A binder at this site faces two kinds of chemistry side by side: β-strands bearing greasy side chains, and loops bearing acidic and polar ones. Covering the first without stranding the second away from water is the problem. The target is a general stress protein from Exiguobacterium with an FMN-binding split barrel domain, and the sequence may represent just one domain.

Target: MTRTEHLEATRILQHLFNASSFVGIDFGSGPNHHLLYFKRDGNESWLSIEGPWYVHSSGPSFNEDEQLHHLVGLRRERVRSVRLTEDNPNLELTFESGSVLFVNGYHEQYESWQAGDARPLGGEHFLLVAMPQGDLAVFAEDDV

The binder is a nanobody of 112 residues, numbered sequentially along its chain.

Starting design: EVQLVESGGGLVQAGGSLRLSCVASGIALSPIYNAWYRQPPGNERDWVATIIRDKLFFADSVKGRFTVSRDNAKNTLYLQMNSLEPEDTATYYCWDRFGDIWGQGTLVTVSS

Computed backbone of the complex, before any changes:
């Protein structure tokens, strides 16, 4: 991923998530294990997670059930900032409490995460996909 | 009601070609985001290819040999597989973002 592509992807992620509230989670039966919903001023955004993830606050690593408990504990919290790492497309959502949802952007076999805005059938304006093997795909429709 | 149906699999000699189809019913295929996966016998499901609008992404193992296309009028996603190798033997699945659903799969067997 080039520096220009990284900056553009970061700008889109900030547009989707900064100042949004984490308001919902679905447990999927397919490749989508956790689908997270965010709202800001009548707009909705989503983050689908299939790769390794954790919530980092201050403490040791936890098993999966403990991590789900911590994730649910972030409900209704606002996202303070979003960061995308350059080497792999790791995603860090820092919440106003200081807790960080980290999603590892590398998976050899599966797309690790996807993110987008909520739109009627027929098109997201923005879609990002952490592709297998550390690549990042970005779709942005230039509209208003 | 809502389903994806893969077809076009079969037995083929190494070096051969196959074209797989995935037809959606009960839902329109996403015009933006679709993917192909495969599950080799006794192994986990692996990513093969993704199409995002007009951009194509491929696993290294199939790059240059496979391609993807979508016909929105026929509600169909295609996987063209060329220069097939025995390691391509797998059940192939399509996936669609709008339905967040999988097809039932079509088996491809490549004999050496």
């Amino acid at each position: 991923m080039t520096r220009t592509e990284h900056l553009e992807a970061t700008r889109i992620l900030q547009h989707l998530f900064n100042a949004s509230s984490f308001v919902g989670i679905d447990f999927g039966s397919g490749p989508n294990h956790h689908l997270l919903y965010f709202k800001r001023d009548g707009n909705e955004s989503w983050l689908s997670i299939e790769g390794p993830w954790y919530v980092h606050s201050s403490g040791p690593s936890f098993n999966e059930d403990e991590q789900l408990h911590h994730l649910v504990g972030l409900r209704r919290e606002r996202v303070r900032s979003v960061r995308l790492t350059e080497d792999n497309p790791n995603l860090e959502l820092t919440f106003e409490s200081g807790s960080v949802l980290f999603v590892n952007g590398y998976h050899e076999q599966y797309e690790s995460w996807q993110a987008g805005d909520a739109r009627p059938l027929g098109g997201e304006h923005f879609l990002l996909v952490a592709m297998p093997q550390g690549d990042l795909a970005v779709f942005a429709e230039d509209d208003v | 009601e809502v389903q994806l149906v893969e077809s076009g699999g079969g037995l083929v000699q190494a070096g051969g070609s196959l074209r797989l189809s995935c037809v959606a019913s009960g839902i329109a295929l996403s015009p933006i985001y679709n993917a192909w996966y495969r599950q080799p016998p006794g192994n986990e499901r692996d990513w093969v290819a993704t199409i995002i609008r007009d951009k194509l992404f491929f696993a290294d193992s199939v790059k240059g040999r496979f391609t993807v296309s979508r016909d929105n009028a026929k509600n169909t996603l295609y996987l063209q597989m060329n220069s097939l190798e025995p390691e391509d033997t797998a059940t192939y699945y399509c996936w669609d973002r709008f339905g967040d659903i999988w097809g039932q799969g079509t088996l491809v067997t490549v004999s050496s």

All structures here are computer models, and every effect on binding is predicted from them, not measured. Each variant is built on the best design so far, called the reference, and compared with it. Changes are always to the binder.

## Positions 33, 53 and 98

What happens when Y33F+R53N+F98S alters all three CDR loops?

Predicted binding is reduced. In the starting design, Y33 hydrogen-bonds to target E111 and lies against Q114, L127 and V129, while binder R53 touches target F139 and binder F98 touches target L121. The variant removes a hydroxyl and shortens the other two side chains. It has no reliable modelled pose, and any of these changes could be responsible.

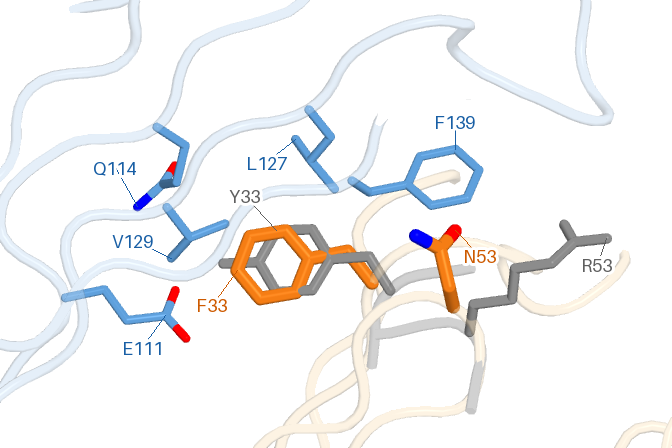
Y33F and R53N laid onto the reference pose near target E111, L127 and F139, with old side chains gray, new ones orange and target residues blue. The close-ups each come from a single predicted structure, whose polar contacts are dashed; the text counts only contacts that most of the models share.

## Positions 55 and 57

How does K55V+F57I, in CDR2, fare?

It is predicted to bind more weakly. Binder K55 only grazes target V138, but the F57 ring rests on target M131 and A137. Isoleucine may cover that patch less well than a flat ring, though the pose is uncertain and the changes are not separated.

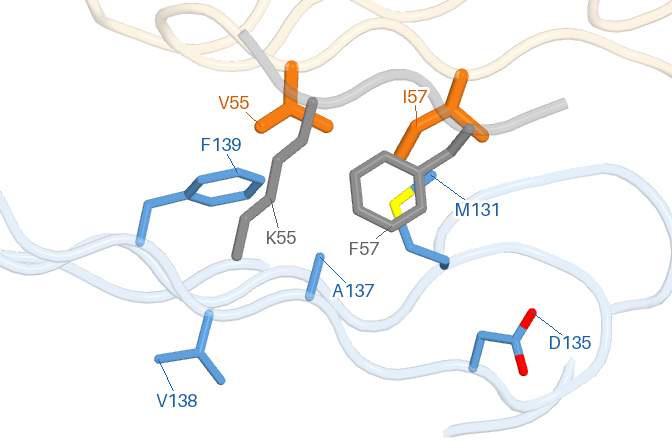
F57I and K55V beside target M131, A137 and V138.

## Position 97

What does R97G do in CDR3?

This change is predicted to destabilize the complex. The arginine lies against the target's W46. Glycine gives up that contact and the positive charge, and may loosen the loop. With no dependable pose, these explanations remain inferences.

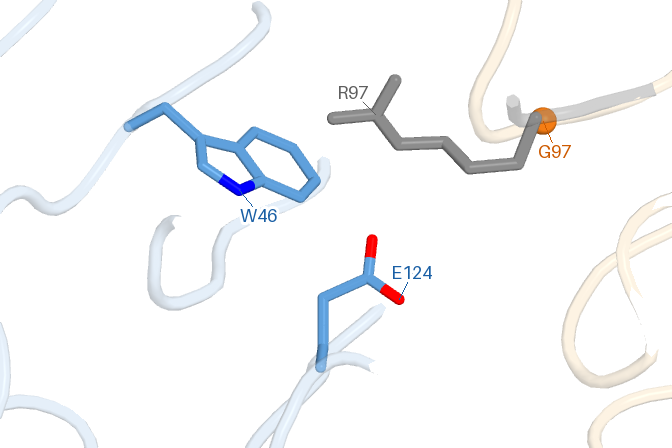
R97G laid onto the reference pose near target W46 and E124.

## Positions 33, 52 and 97

What follows from rearranging charges with Y33D+I52R+R97K?

Predicted affinity is higher, and this variant becomes the reference. Binder R52 keeps isoleucine's contacts with target V129 and F139 and adds a salt bridge to E111. Binder K97 trades the contact with target W46 for a salt bridge to E50 and packing against E111. D33, however, loses the tyrosine's contacts and brings a negative charge close to E111, so the new salt bridges plausibly outweigh a cost there.

The pose also shifts. Binder Y37 gains a hydrogen bond to the backbone of target Q109, and binder W47 leaves M131 and packs against Q109.

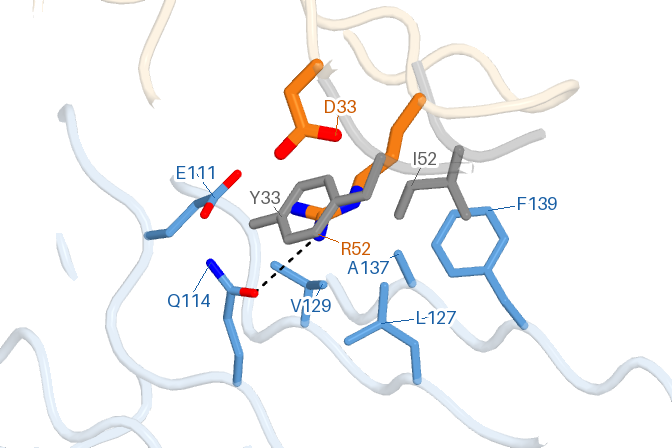
I52R and Y33D near target E111, V129 and F139.

## Positions 50 and 57

What is the effect of T50S+F57Y in CDR2?

Predicted binding is sharply reduced. Binder T50 and F57 both lean on target M131, and F57 also covers A137. Removing a methyl from one and adding a hydroxyl to the other makes this greasy contact more polar. That may explain the loss, although the variant cannot be placed with confidence.

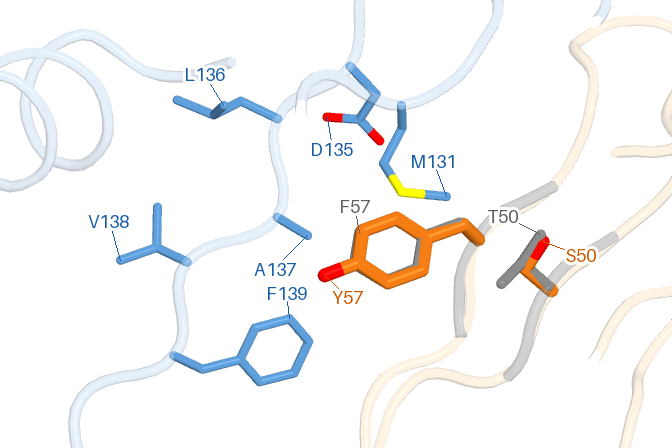
F57Y and T50S laid onto the reference pose near target M131 and A137.

## Positions 50, 52 and 53

How does a more hydrophobic CDR2, with T50M+R52Q+R53F, compare?

The variant is predicted to bind much more weakly. In the reference, R52 pairs with target E111, and R53 pairs with target E124 while lying on L127 and F139. Neither replacement can form a salt bridge, and methionine may crowd target M131. No clear pose emerges to distinguish these costs.

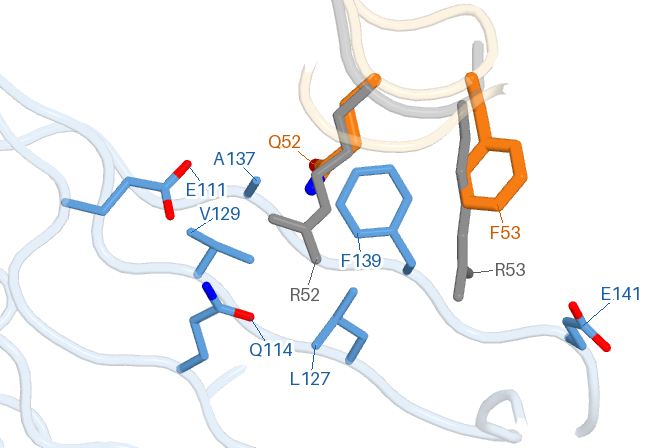
R52Q and R53F laid onto the reference pose near target E111, L127 and F139.

## Positions 52, 53 and 57

What does R52S+R53Q+F57W do to the same loop?

It is predicted to destabilize the complex greatly. Both arginine charges go, serine is probably too short to cover target V129 and F139, and tryptophan needs more room over M131 and A137. How the variant would sit remains unresolved.

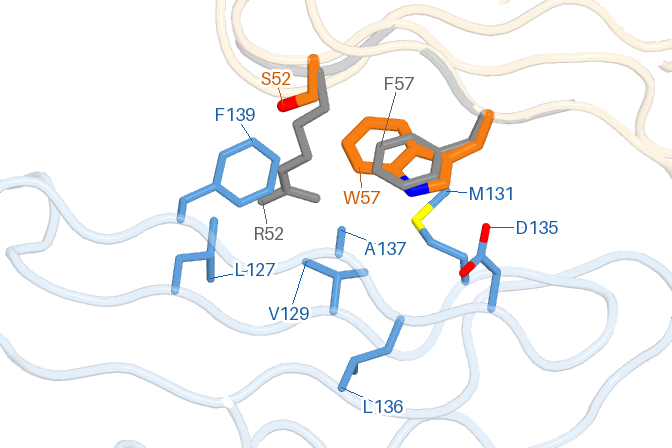
F57W and R52S laid onto the reference pose near target V129, M131 and F139.

## Positions 52, 53 and 57 again

And if those positions take R52G+R53V+F57L?

Predicted affinity is far lower, with no settled pose. These smaller, nonpolar residues cannot pair with target E111 or E124 and offer less surface to the strands. Lost charge and lost packing could both contribute.

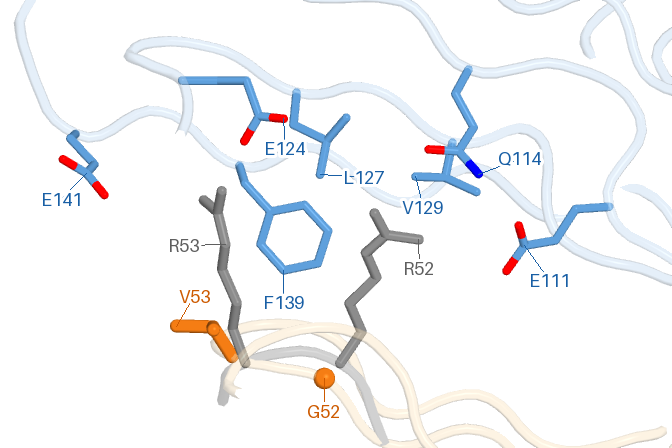
R53V and R52G laid onto the reference pose near target E111, E124 and F139.

## Positions 53 and 55

What comes of R53I+K55N, which leaves R52 in place?

The pair is predicted to weaken binding substantially. Isoleucine cannot keep the salt bridge to target E124. In this reference, K55 hydrogen-bonds to the backbone of target V138 and rests on F139, contacts that the shorter asparagine may miss. The pose is uncertain, but keeping R52 is evidently not enough in the model.

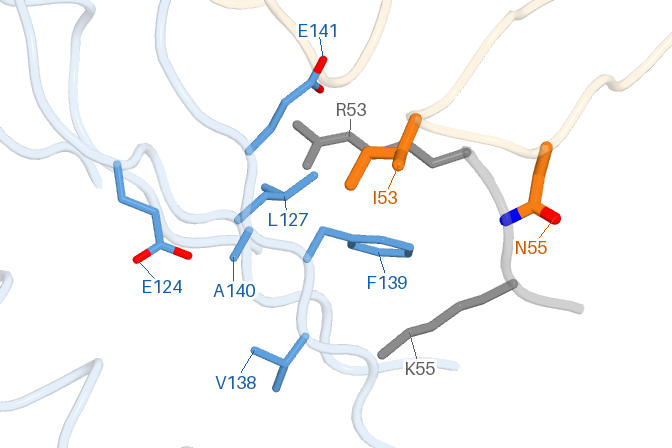
R53I and K55N near target E124, V138 and F139.

## Positions 52, 57 and 59

How does R52Q+F57Y+A59V perform?

Predicted binding is greatly reduced. Glutamine gives up the salt bridge to target E111, tyrosine brings a hydroxyl near M131 and A137, and valine adds bulk where alanine just brushes Q133. The model finds no convincing arrangement, and no single change can be blamed.

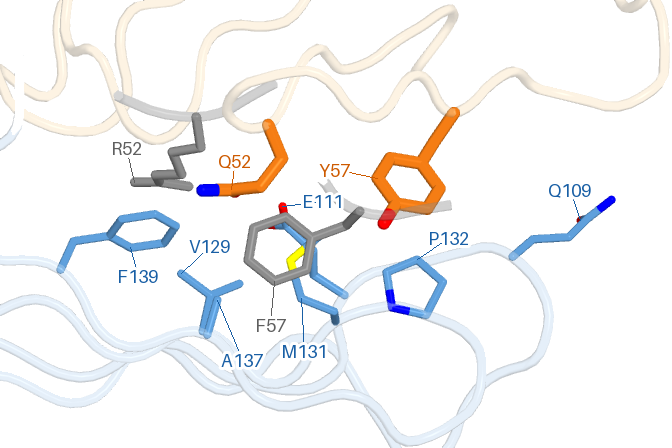
R52Q and F57Y near target E111, M131 and A137.

## Position 54

What does D54V do on its own?

It is predicted to destabilize the complex severely, leaving no trustworthy pose. Binder D54 makes only glancing contact with target F139, so contacts do not explain the result. Aspartate often supports tight turns that valine suits poorly, and it may help shape CDR2.

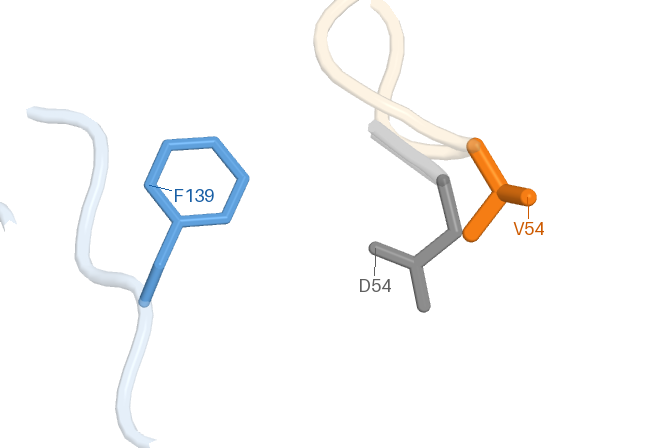
D54V laid onto the reference pose beside target F139.

## Position 59

What happens with A59F, at the far end of CDR2?

The variant is predicted to bind far more weakly. Alanine only skims target Q133, and a phenyl ring may be too bulky beside this polar loop. Without a reliable pose, crowding is only an inference.

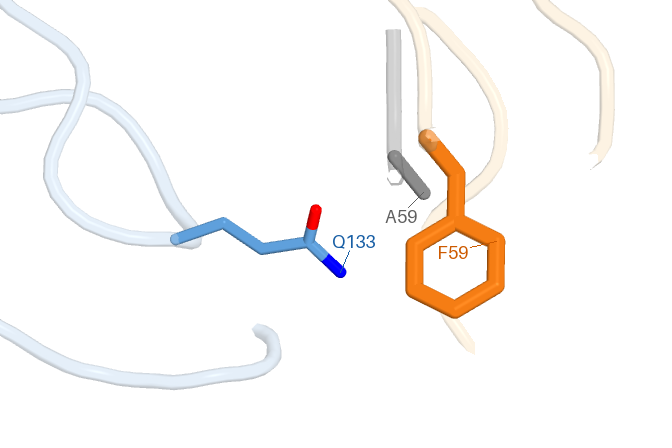
A59F beside target Q133.

## Position 31

What is the effect of P31D in CDR1?

Predicted binding is improved, and D31 is carried forward. Neither the proline in the current reference nor the aspartate touches the target consistently, so contacts offer no explanation. Replacing proline may let the loop adopt a more suitable shape.

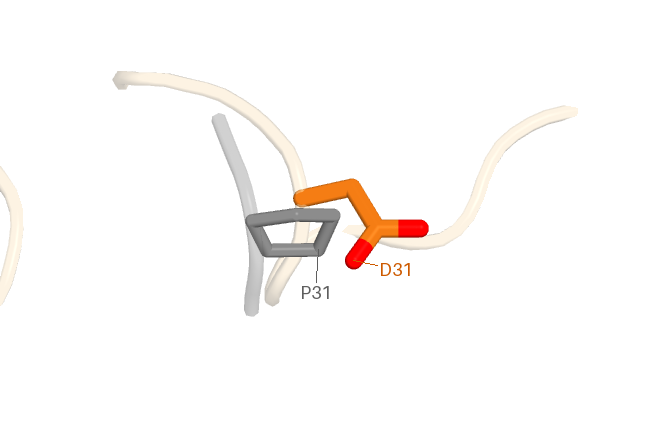
P31D, with no target residue close enough to be drawn.

## Positions 28, 33 and 52

How does A28T+D33W+R52I, spanning CDR1 and CDR2, fare?

It is predicted to stabilize the complex and becomes the reference. D33 has no lasting target contact by this stage, whereas W33 hydrogen-bonds to target E111 and packs against it, Q114, L121, L127 and V129. Tryptophan suits this mixed surface because it combines a broad ring with an NH donor.

Binder I52 keeps the packing on target V129 and F139 but gives up the salt bridge to E111, which binder K97 now makes. Neither residue at binder position 28 has a steady contact. W33 is a plausible source of the gain, though it is not tested alone.

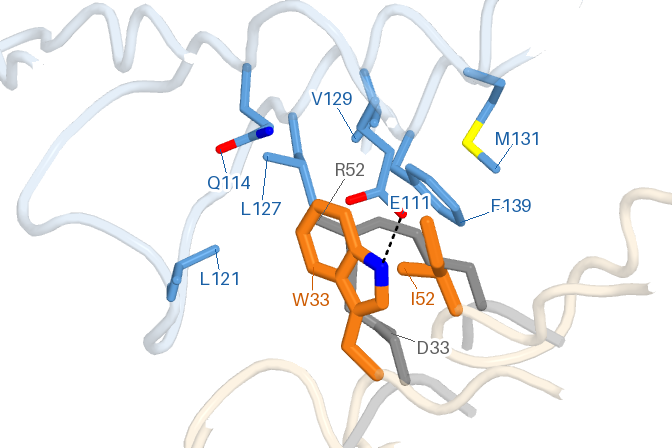
R52I and D33W near target E111, L127, V129 and F139.

## Positions 34 and 59

What results from N34A in CDR1 together with CDR2's serine substitution, N34A+A59S?

Predicted affinity is higher, and both changes are kept. Binder S59 turns a faint contact with target Q133 into a hydrogen bond while adding little bulk. Position 34 has no regular target contact before or after, but could act indirectly. Binder W33 and F98 lose contact with target L121, suggesting that this contact is dispensable.

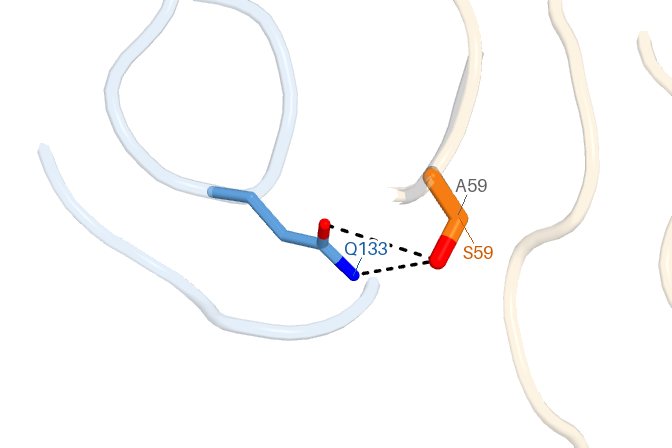
A59S beside target Q133.

## The resulting design

This last variant is the best overall and is predicted to bind far more tightly than the starting design, with a confidently modelled interface. It differs from the start by A28T+P31D+Y33W+N34A+A59S+R97K.

Final design: EVQLVESGGGLVQAGGSLRLSCVASGITLSDIWAAWYRQPPGNERDWVATIIRDKLFFSDSVKGRFTVSRDNAKNTLYLQMNSLEPEDTATYYCWDKFGDIWGQGTLVTVSS

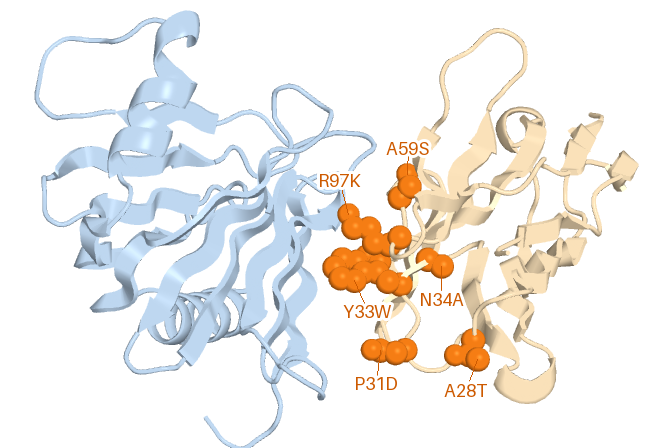
The whole final complex, with the target pale blue, the binder pale orange and side chains that differ from the start as orange spheres.

## What the target asks of a binder

The predictions favor hydrophobic cover for the target's strands. Binder W33 lies over L127 and V129 while hydrogen-bonding to E111, I52 covers V129 and F139, and T50 and F57 meet M131. Position 52 also accommodates arginine, whose long chain preserves the packing. Every variant replacing F57 loses predicted affinity, though always alongside other changes.

For the acidic loops, the predictions favor long, positive side chains: binder K97 for target E50 and E111, and binder R53 for E124. Binder K55 adds a hydrogen bond to the backbone of target V138. Along the polar rim, a small hydrogen-bonding residue such as binder S59 suits target Q133. Framework residues contribute too, with binder Y37, D46 and W47 engaging target Q109 and binder D60 engaging Q133.

Single changes argue against glycine at binder position 97, valine at 54 and a bulky ring at 59, and they favor aspartate over proline at 31. Combined changes argue, less directly, against stripping CDR2 of its positive charges or making its contact with target M131 more polar.